# A Helical Minibinder at the Strands and Loops of Titin

An arginine projects from a loop of this domain of human titin, a giant protein of muscle. Its charged tip and long aliphatic stem offer a binder both polar and nonpolar contacts, beside strands that mix charged and hydrophobic side chains. A 91-residue minibinder was modelled against this surface.

Target sequence: MHHHHHHSSKTTLAARILTKPRSMTVYEGESARFSCDTDGEPVPTVTWLRKGQVLSTSARHQVTTTKYKSTFEISSVQASDEGNYSVVVENSEGKQEAEFTLTIQK

Starting binder sequence: GPSPEELASFEREDAAYREMAQRQRNKIRGNHRLLTVKEAEAGAATSREARAAILREIELDEERQDTYREVYFELLRQYREFRARVAAALQ

All structures and binding outcomes here were computed, and none was measured experimentally. In each trial, a script chose substitutions and applied them to the working design, the best binder up to that point.

In the starting model, the loop arginine, target Arg22, met His32, Leu35 and Glu39 of the binder's first helix and Glu62 of its second. The helices extended toward target Tyr27 and Glu30 in one direction, and toward target Arg16, Leu18 and Asp39 in the other.

## The Arg22 loop and the edges of the site

Trial 1 placed Leu35Asp in the first helix, and the computed result was weaker binding. The leucine had rested against target Arg22. Aspartate kept that contact and added a salt bridge, but the binder shifted and its Glu39 lost its own bridge to the arginine. Despite new contacts elsewhere, leucine's nonpolar shape apparently suited this position better, and it was retained.

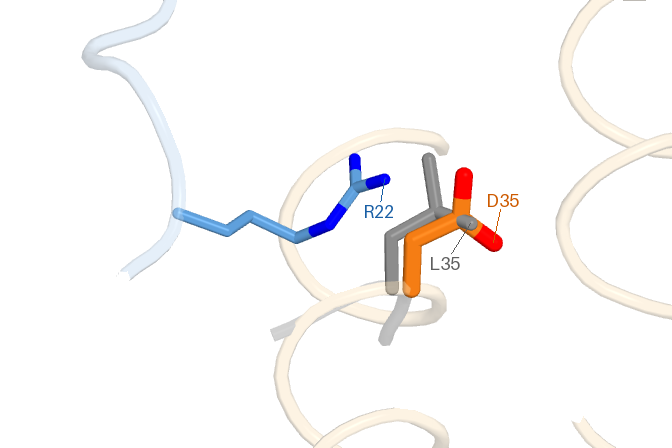
Leu35Asp beside target Arg22, with the old side chain in gray, the new one in orange and the target in blue. In every panel, a dashed line is a polar contact in that particular model; only those that persist from model to model count as bonds in the text.

When Arg51Asn was introduced into the second helix in trial 2, predicted binding was greatly weakened. The arginine had lain against target Tyr27 and paired with target Glu30. Asparagine still touched the ring and hydrogen-bonded to the backbone of target Thr25, while binder Arg48 took over the pairing with Glu30. These replacements seemingly could not match a long, positive side chain at position 51, so the arginine stayed.

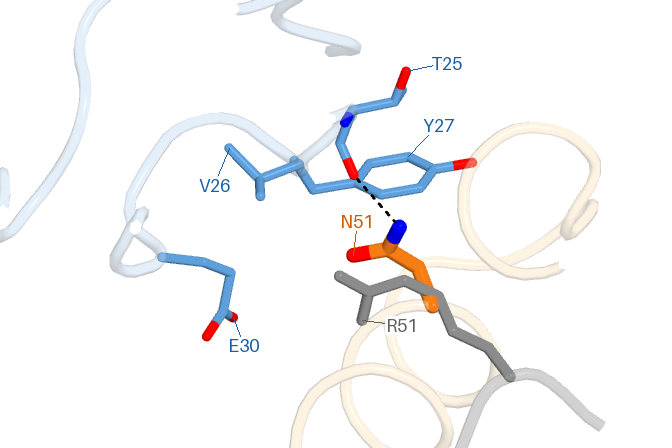
Arg51Asn with target Thr25, Val26, Tyr27 and Glu30.

With Arg83His installed in trial 3, the design was predicted to be an equivalent binder. Late in the second helix, the arginine had only grazed His6 and Ser8 in the target's histidine-tagged tail, and its replacement found no lasting partner. There was probably little to lose, and the working design stood.

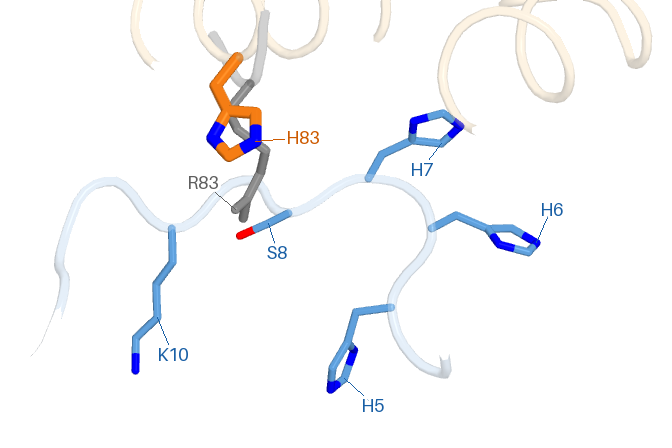
Arg83His with target His5, His6, His7, Ser8 and Lys10.

Introducing Glu39Leu in trial 4 sharply lowered predicted binding. This first-helix glutamate had formed a salt bridge with target Arg22 while leaning on target Met24. With leucine, the binder could not be placed reliably, and the variant was discarded. A likely reason is that a hydrocarbon side chain offers no hydrogen-bond acceptor to the arginine's tip.

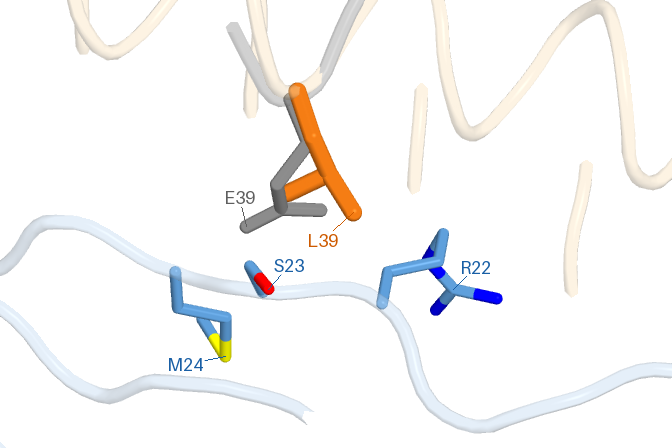
Glu39Leu with target Arg22, Ser23 and Met24.

In trial 5, the predicted effect of Glu62Ser on binding was strongly negative. Glutamate had reached from the second helix to pair with target Arg22, whereas the serine variant had no dependable binding arrangement. Short and uncharged, serine presumably could not sustain that link. The starting design remained in place.

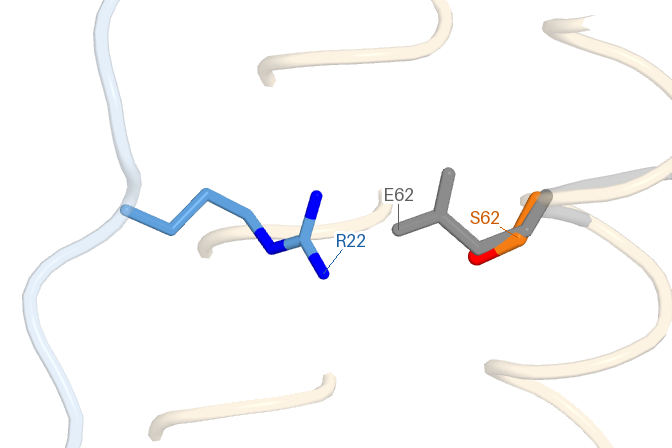
Glu62Ser laid onto the earlier design's pose, with target Arg22.

## From the Arg16 strand to the neighboring loops

Trial 6 placed Arg25Glu in the first helix, and tighter binding was computed. The arginine had touched target Leu18 but held its positive charge close to target Arg16. Glutamate formed a salt bridge with Arg16 instead, and the binder shifted, its Arg29 gaining a hydrogen bond to the backbone of target Leu18. Turning repulsion into attraction probably explains the gain. This variant became the working design.

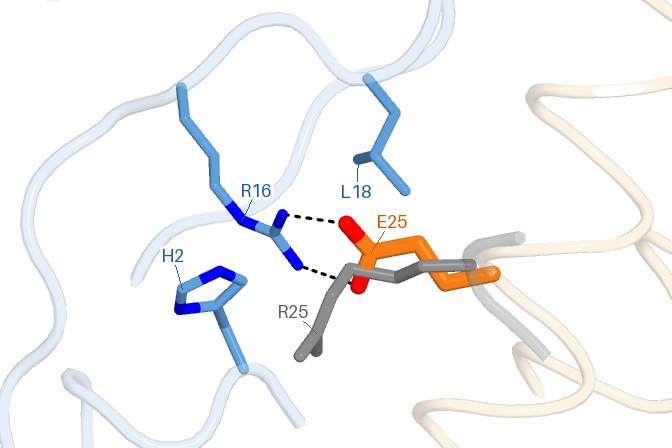
Arg25Glu with target His2, Arg16 and Leu18.

When Leu35Ile was introduced in trial 7, predicted binding was severely weakened. Leucine had lain against target Arg22, but its isomer yielded no trustworthy placement of the binder and was dropped. Isoleucine branches closer to the backbone, which changes its outline and makes it less comfortable in a helix. Together with the aspartate result, this suggests that the position needed leucine's particular shape as well as its nonpolar character.

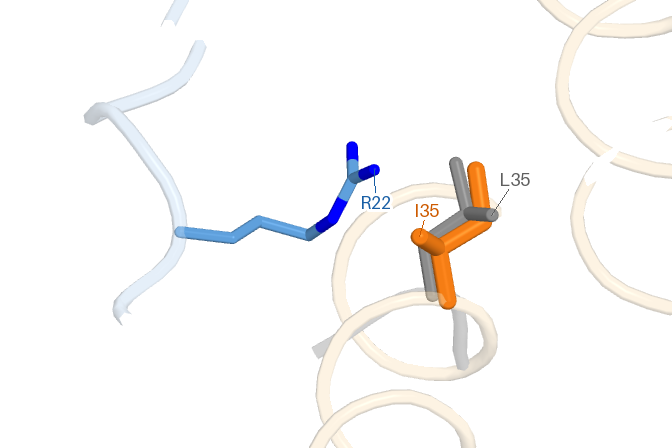
Leu35Ile laid onto the earlier design's pose, with target Arg22.

With Arg83Gln installed in trial 8, the modelled binding was about the same. In the working design, the arginine now hydrogen-bonded to the backbone of target Ser8, whereas glutamine merely brushed target Lys10. A bond to this presumably flexible tail appeared to be worth little. The substitution was not adopted.

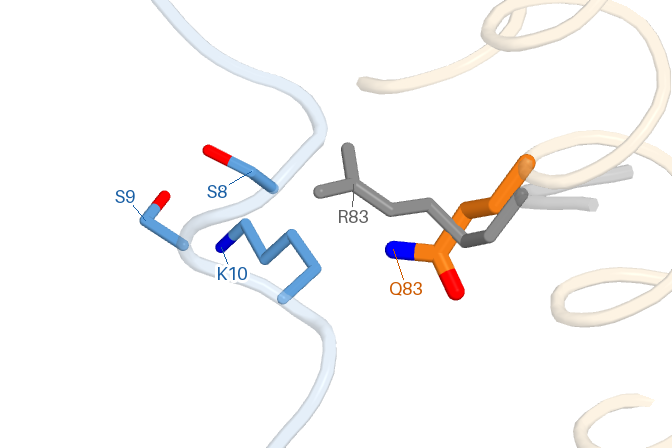
Arg83Gln with target Ser8, Ser9 and Lys10.

Introducing Arg29His + Phe73His + Leu76Arg in trial 9 raised predicted binding. In the first helix, His29 kept the hydrogen bond to the backbone of target Leu18 and, though it no longer lay against that residue, removed another positive charge from beside target Arg16. In the second, His73 preserved the phenylalanine's contact with target Tyr68, touched target Asp39 and hydrogen-bonded to the backbone of target Thr38. Leu76 had only grazed target Asp39, and Arg76 grazed both it and target Leu13.

The binder also moved, bringing its Ile28 against target Leu18, its Tyr72 against target Asp39 and its Asp66 into a salt bridge with target Lys69. Reduced repulsion and the added polar contacts may both have helped, but no single substitution can be credited. All three were carried forward.

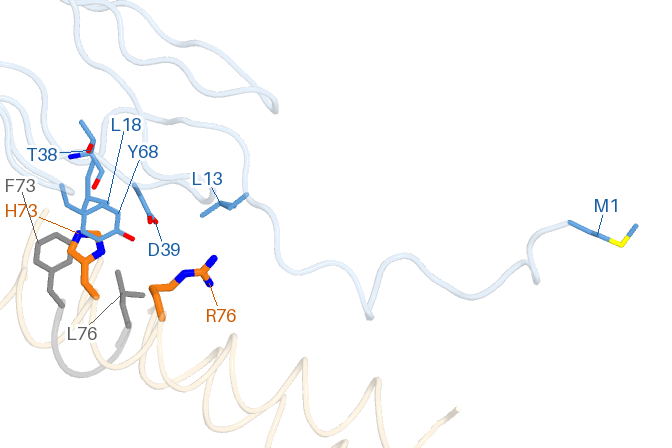
Phe73His + Leu76Arg with target Leu13, Leu18, Thr38, Asp39 and Tyr68.

In trial 10, the predicted effect of Gln22Arg + Gln65Asn + Arg83Gln was neutral. Binder position 22, in the first helix, had no lasting target contact with either side chain. In the second helix, Gln65 had skimmed target Thr19 and Asp37, and asparagine skimmed only Asp37. Gln83 again exchanged the bond to target Ser8 for faint contacts with the tail. Binder His73 lost its bond to target Thr38, and binder Arg80 a salt bridge with target Glu41, which suggests that neither link was essential. The working design was unchanged.

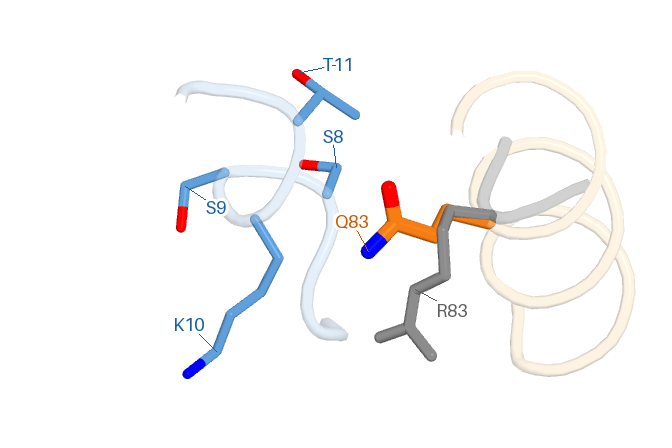
Arg83Gln with target Ser8, Ser9, Lys10 and Thr11.

## Between Arg22 and Asp37

For Glu39Ala, in trial 11, far weaker binding was computed. Where glutamate had engaged target Arg22 and Met24, alanine offered only a methyl group, and the binder's position on the target became uncertain. As with leucine, the absence of a polar partner for the arginine is a plausible cause. Glutamate was retained.

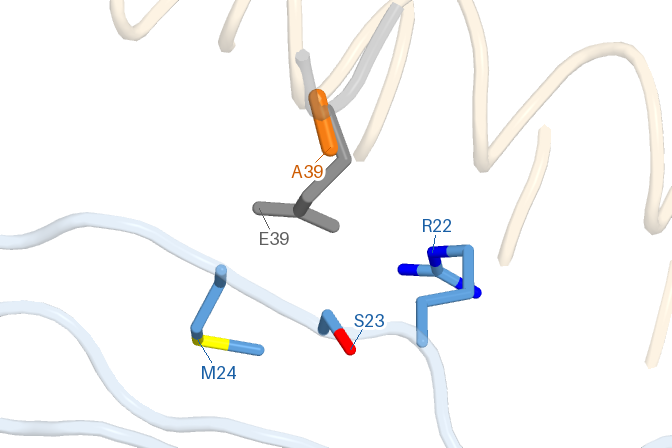
Glu39Ala laid onto the earlier design's pose, with target Arg22, Ser23 and Met24.

When Arg69Val was introduced into the second helix in trial 12, predicted binding improved. The arginine had occupied a mixed environment, salt-bridged to target Asp37 but also pressed against the like-charged target Lys69. Valine simply rested on Asp37. Elsewhere, binder Arg48 came against target Tyr27, and binder Arg80 parted from target Glu41. Relief of the repulsion may have outweighed the lost salt bridges, which are often worth little on a wet surface. Val69 joined the working design.

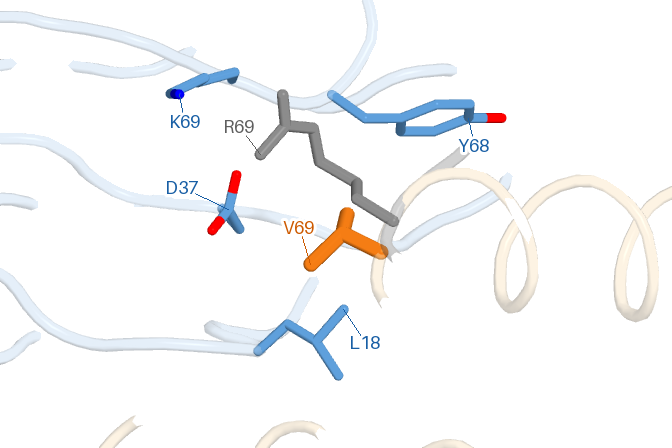
Arg69Val with target Leu18, Asp37, Tyr68 and Lys69.

With His32Lys + Glu62Asp + Asp66Tyr installed in trial 13, the design was predicted to be an inferior binder. His32 had lain against target Thr19 and Lys20 and hydrogen-bonded to the latter's backbone; lysine touched target Lys20 and Arg22 without that bond. Glu62 had by now bridged both target Arg22 and Arg33, but the shorter aspartate reached only Arg22. Tyr66 gave up the salt bridge to target Lys69 and found no stable replacement.

A new hydrogen bond from the backbone of binder Gly43 to target Gln105 apparently did not compensate. Each substitution removed a polar link, so their shares in the loss could not be separated, and none was kept.

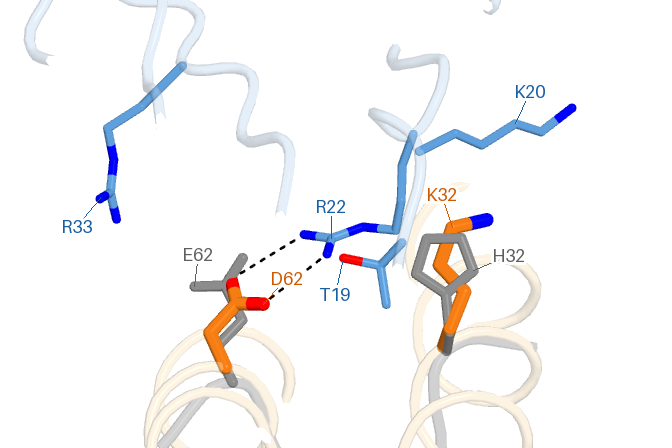
His32Lys + Glu62Asp with target Thr19, Lys20, Arg22 and Arg33.

## The Met24 strand and the rim

Introducing Glu39Gln + Ser47Gly + Arg83Gln in trial 14 left predicted binding intact. Gln39 replaced the salt bridge to target Arg22 with a hydrogen bond, lay along that arginine and stayed against target Met24. Position 47, in the binder's loop, had no persistent contact before or after, and Gln83 let go of target Ser8. Unlike leucine or alanine, glutamine retains glutamate's length and an accepting oxygen, which may explain the tolerance. The working design stood.

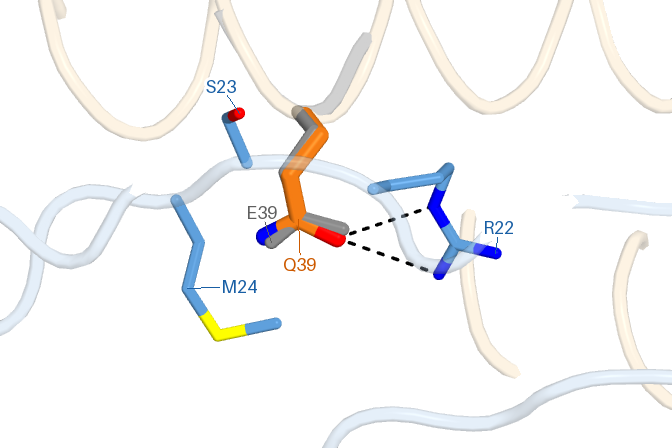
Glu39Gln with target Arg22, Ser23 and Met24.

In trial 15, the computed effect of Ile28Val + Gly43Asp + Ile58Val was neutral. In the first helix, Val28 touched target Leu18 as isoleucine had, and Asp43 hydrogen-bonded to target Thr25, which glycine had only approached. In the second, position 58 remained at the fringe of target Arg22. Nearby contacts were reshuffled, with binder Glu39 leaning on target Arg22 instead of Met24 and binder Val69 reaching target Leu18. The added contacts brought no evident benefit, and the set was not adopted.

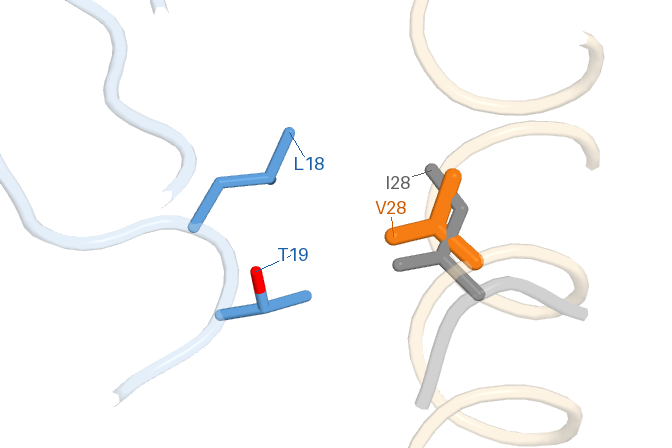
Ile28Val with target Leu18 and Thr19.

For Thr36Asn + Gln65Trp + Ala87Leu, in trial 16, weaker binding was computed. In the first helix, Asn36 settled against target Arg22, which threonine had only brushed. Trp65 lost the glutamine's faint contact with target Thr19, and Leu87, near the end of the second helix, lost the alanine's contact with target Ser9. The backbone of binder Gly43 again bonded to target Gln105. The larger side chains may have fitted poorly, but these small contact changes do not clearly explain the decline. The variant was set aside.

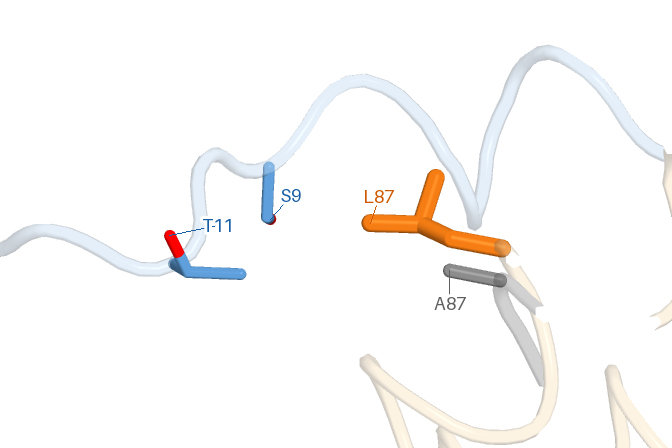
Ala87Leu with target Ser9 and Thr11.

## Charged and aromatic contacts across the site

When Arg48Ile + Tyr72Glu + Arg76His was introduced into the second helix in trial 17, predicted binding was weakened. Ile48 lost the arginine's contact with target Tyr27. Tyr72 had hydrogen-bonded to target Arg16 and Asp39 while resting on Leu18 and Asp39; glutamate paired with Arg16 but placed a negative charge near Asp39. His76 made a hydrogen bond to the same aspartate, with which Arg76 had by now formed a salt bridge. Binder Asp66 also drew near the like-charged target Asp37.

Tyrosine's neutral hydroxyl can both donate and accept, so it plausibly suits a place between opposite charges, although this trial did not isolate it. All three earlier residues stayed.

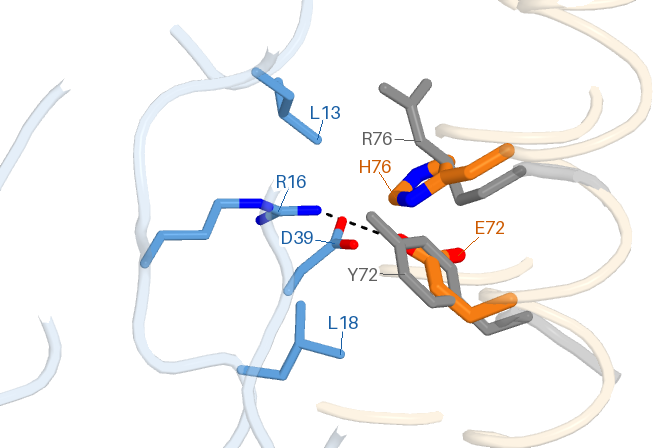
Tyr72Glu + Arg76His with target Leu13, Arg16, Leu18 and Asp39.

With Glu39Lys + Arg51His + Glu62Met installed in trial 18, the design was predicted to be a far inferior binder. Lys39 set a positive charge against target Arg22 in place of a salt bridge. His51 kept contact with target Tyr27 but not Glu30, and Met62 scarcely reached target Arg22, leaving both of the glutamate's bridges broken. A new hydrogen bond from binder Gln65 to target Thr19 did not rescue the variant, which was rejected. The result agreed with earlier single substitutions at all three positions, though their individual weights here are unknown.

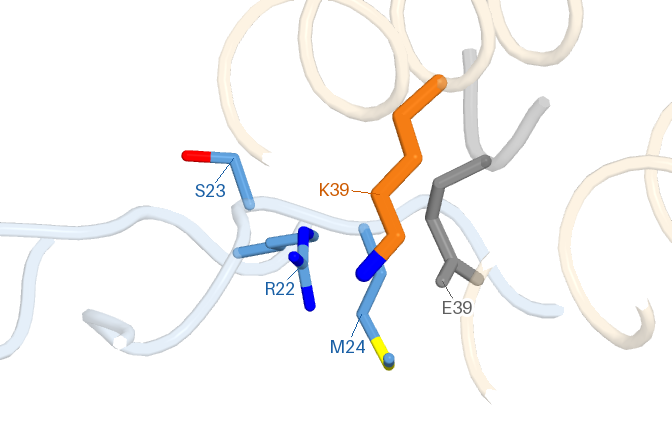
Glu39Lys with target Arg22, Ser23 and Met24.

Introducing Glu39Gln alone in trial 19 left predicted binding essentially unchanged. Glutamine again traded the salt bridge to target Arg22 for a hydrogen bond and lay against both Arg22 and Met24, while binder His32 no longer rested on target Lys20. Set beside the leucine and alanine variants, this suggests that an acceptor with sufficient reach mattered more than a full negative charge. The working design kept its glutamate.

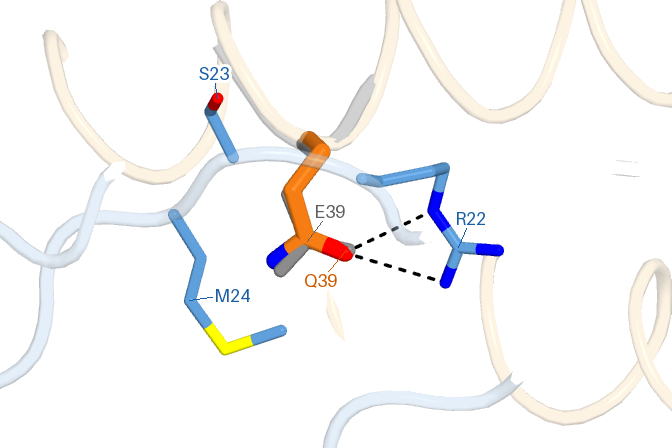
Glu39Gln on its own, with target Arg22, Ser23 and Met24.

## The interface as a whole

The best design was the one reached in trial 12, carrying Arg25Glu + Arg29His + Arg69Val + Phe73His + Leu76Arg. It was predicted to bind far better than the starting design, and its interface was modelled with confidence.

Final binder sequence: GPSPEELASFEREDAAYREMAQRQENKIHGNHRLLTVKEAEAGAATSREARAAILREIELDEERQDTYVEVYHELRRQYREFRARVAAALQ

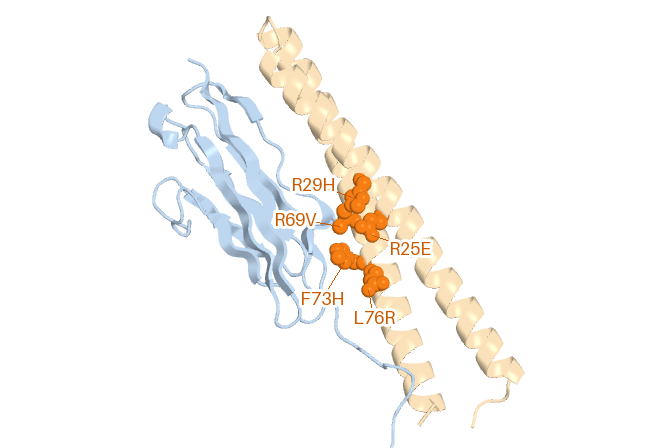
The final complex, with the target in pale blue, the binder in pale orange and the side chains that differ from the start as orange spheres.

Around target Arg22, the predictions favored glutamate at binder position 62, long enough to reach target Arg33 as well, glutamate or glutamine at 39, and leucine at 35. Toward target Tyr27 and Glu30, they favored arginine at binder position 51. They also favored glutamate at 25, opposite target Arg16, and a small nonpolar valine at 69, against target Asp37.

Evidence from combined substitutions was less specific. It was consistent with histidines at binder positions 29, 32 and 73 bonding to the target's backbone, tyrosine at 72 spanning target Arg16 and Asp39, aspartate at 66 facing target Lys69, and arginine at 76 facing target Asp39. Binder position 83, by the tagged tail, seemed to matter little.

The predictions disfavored nonpolar side chains at binder position 39, short neutral ones at 51 or 62, and both aspartate and isoleucine at 35. They also argued against placing positive charge beside the target's arginines and lysines, since every accepted step removed one such encounter.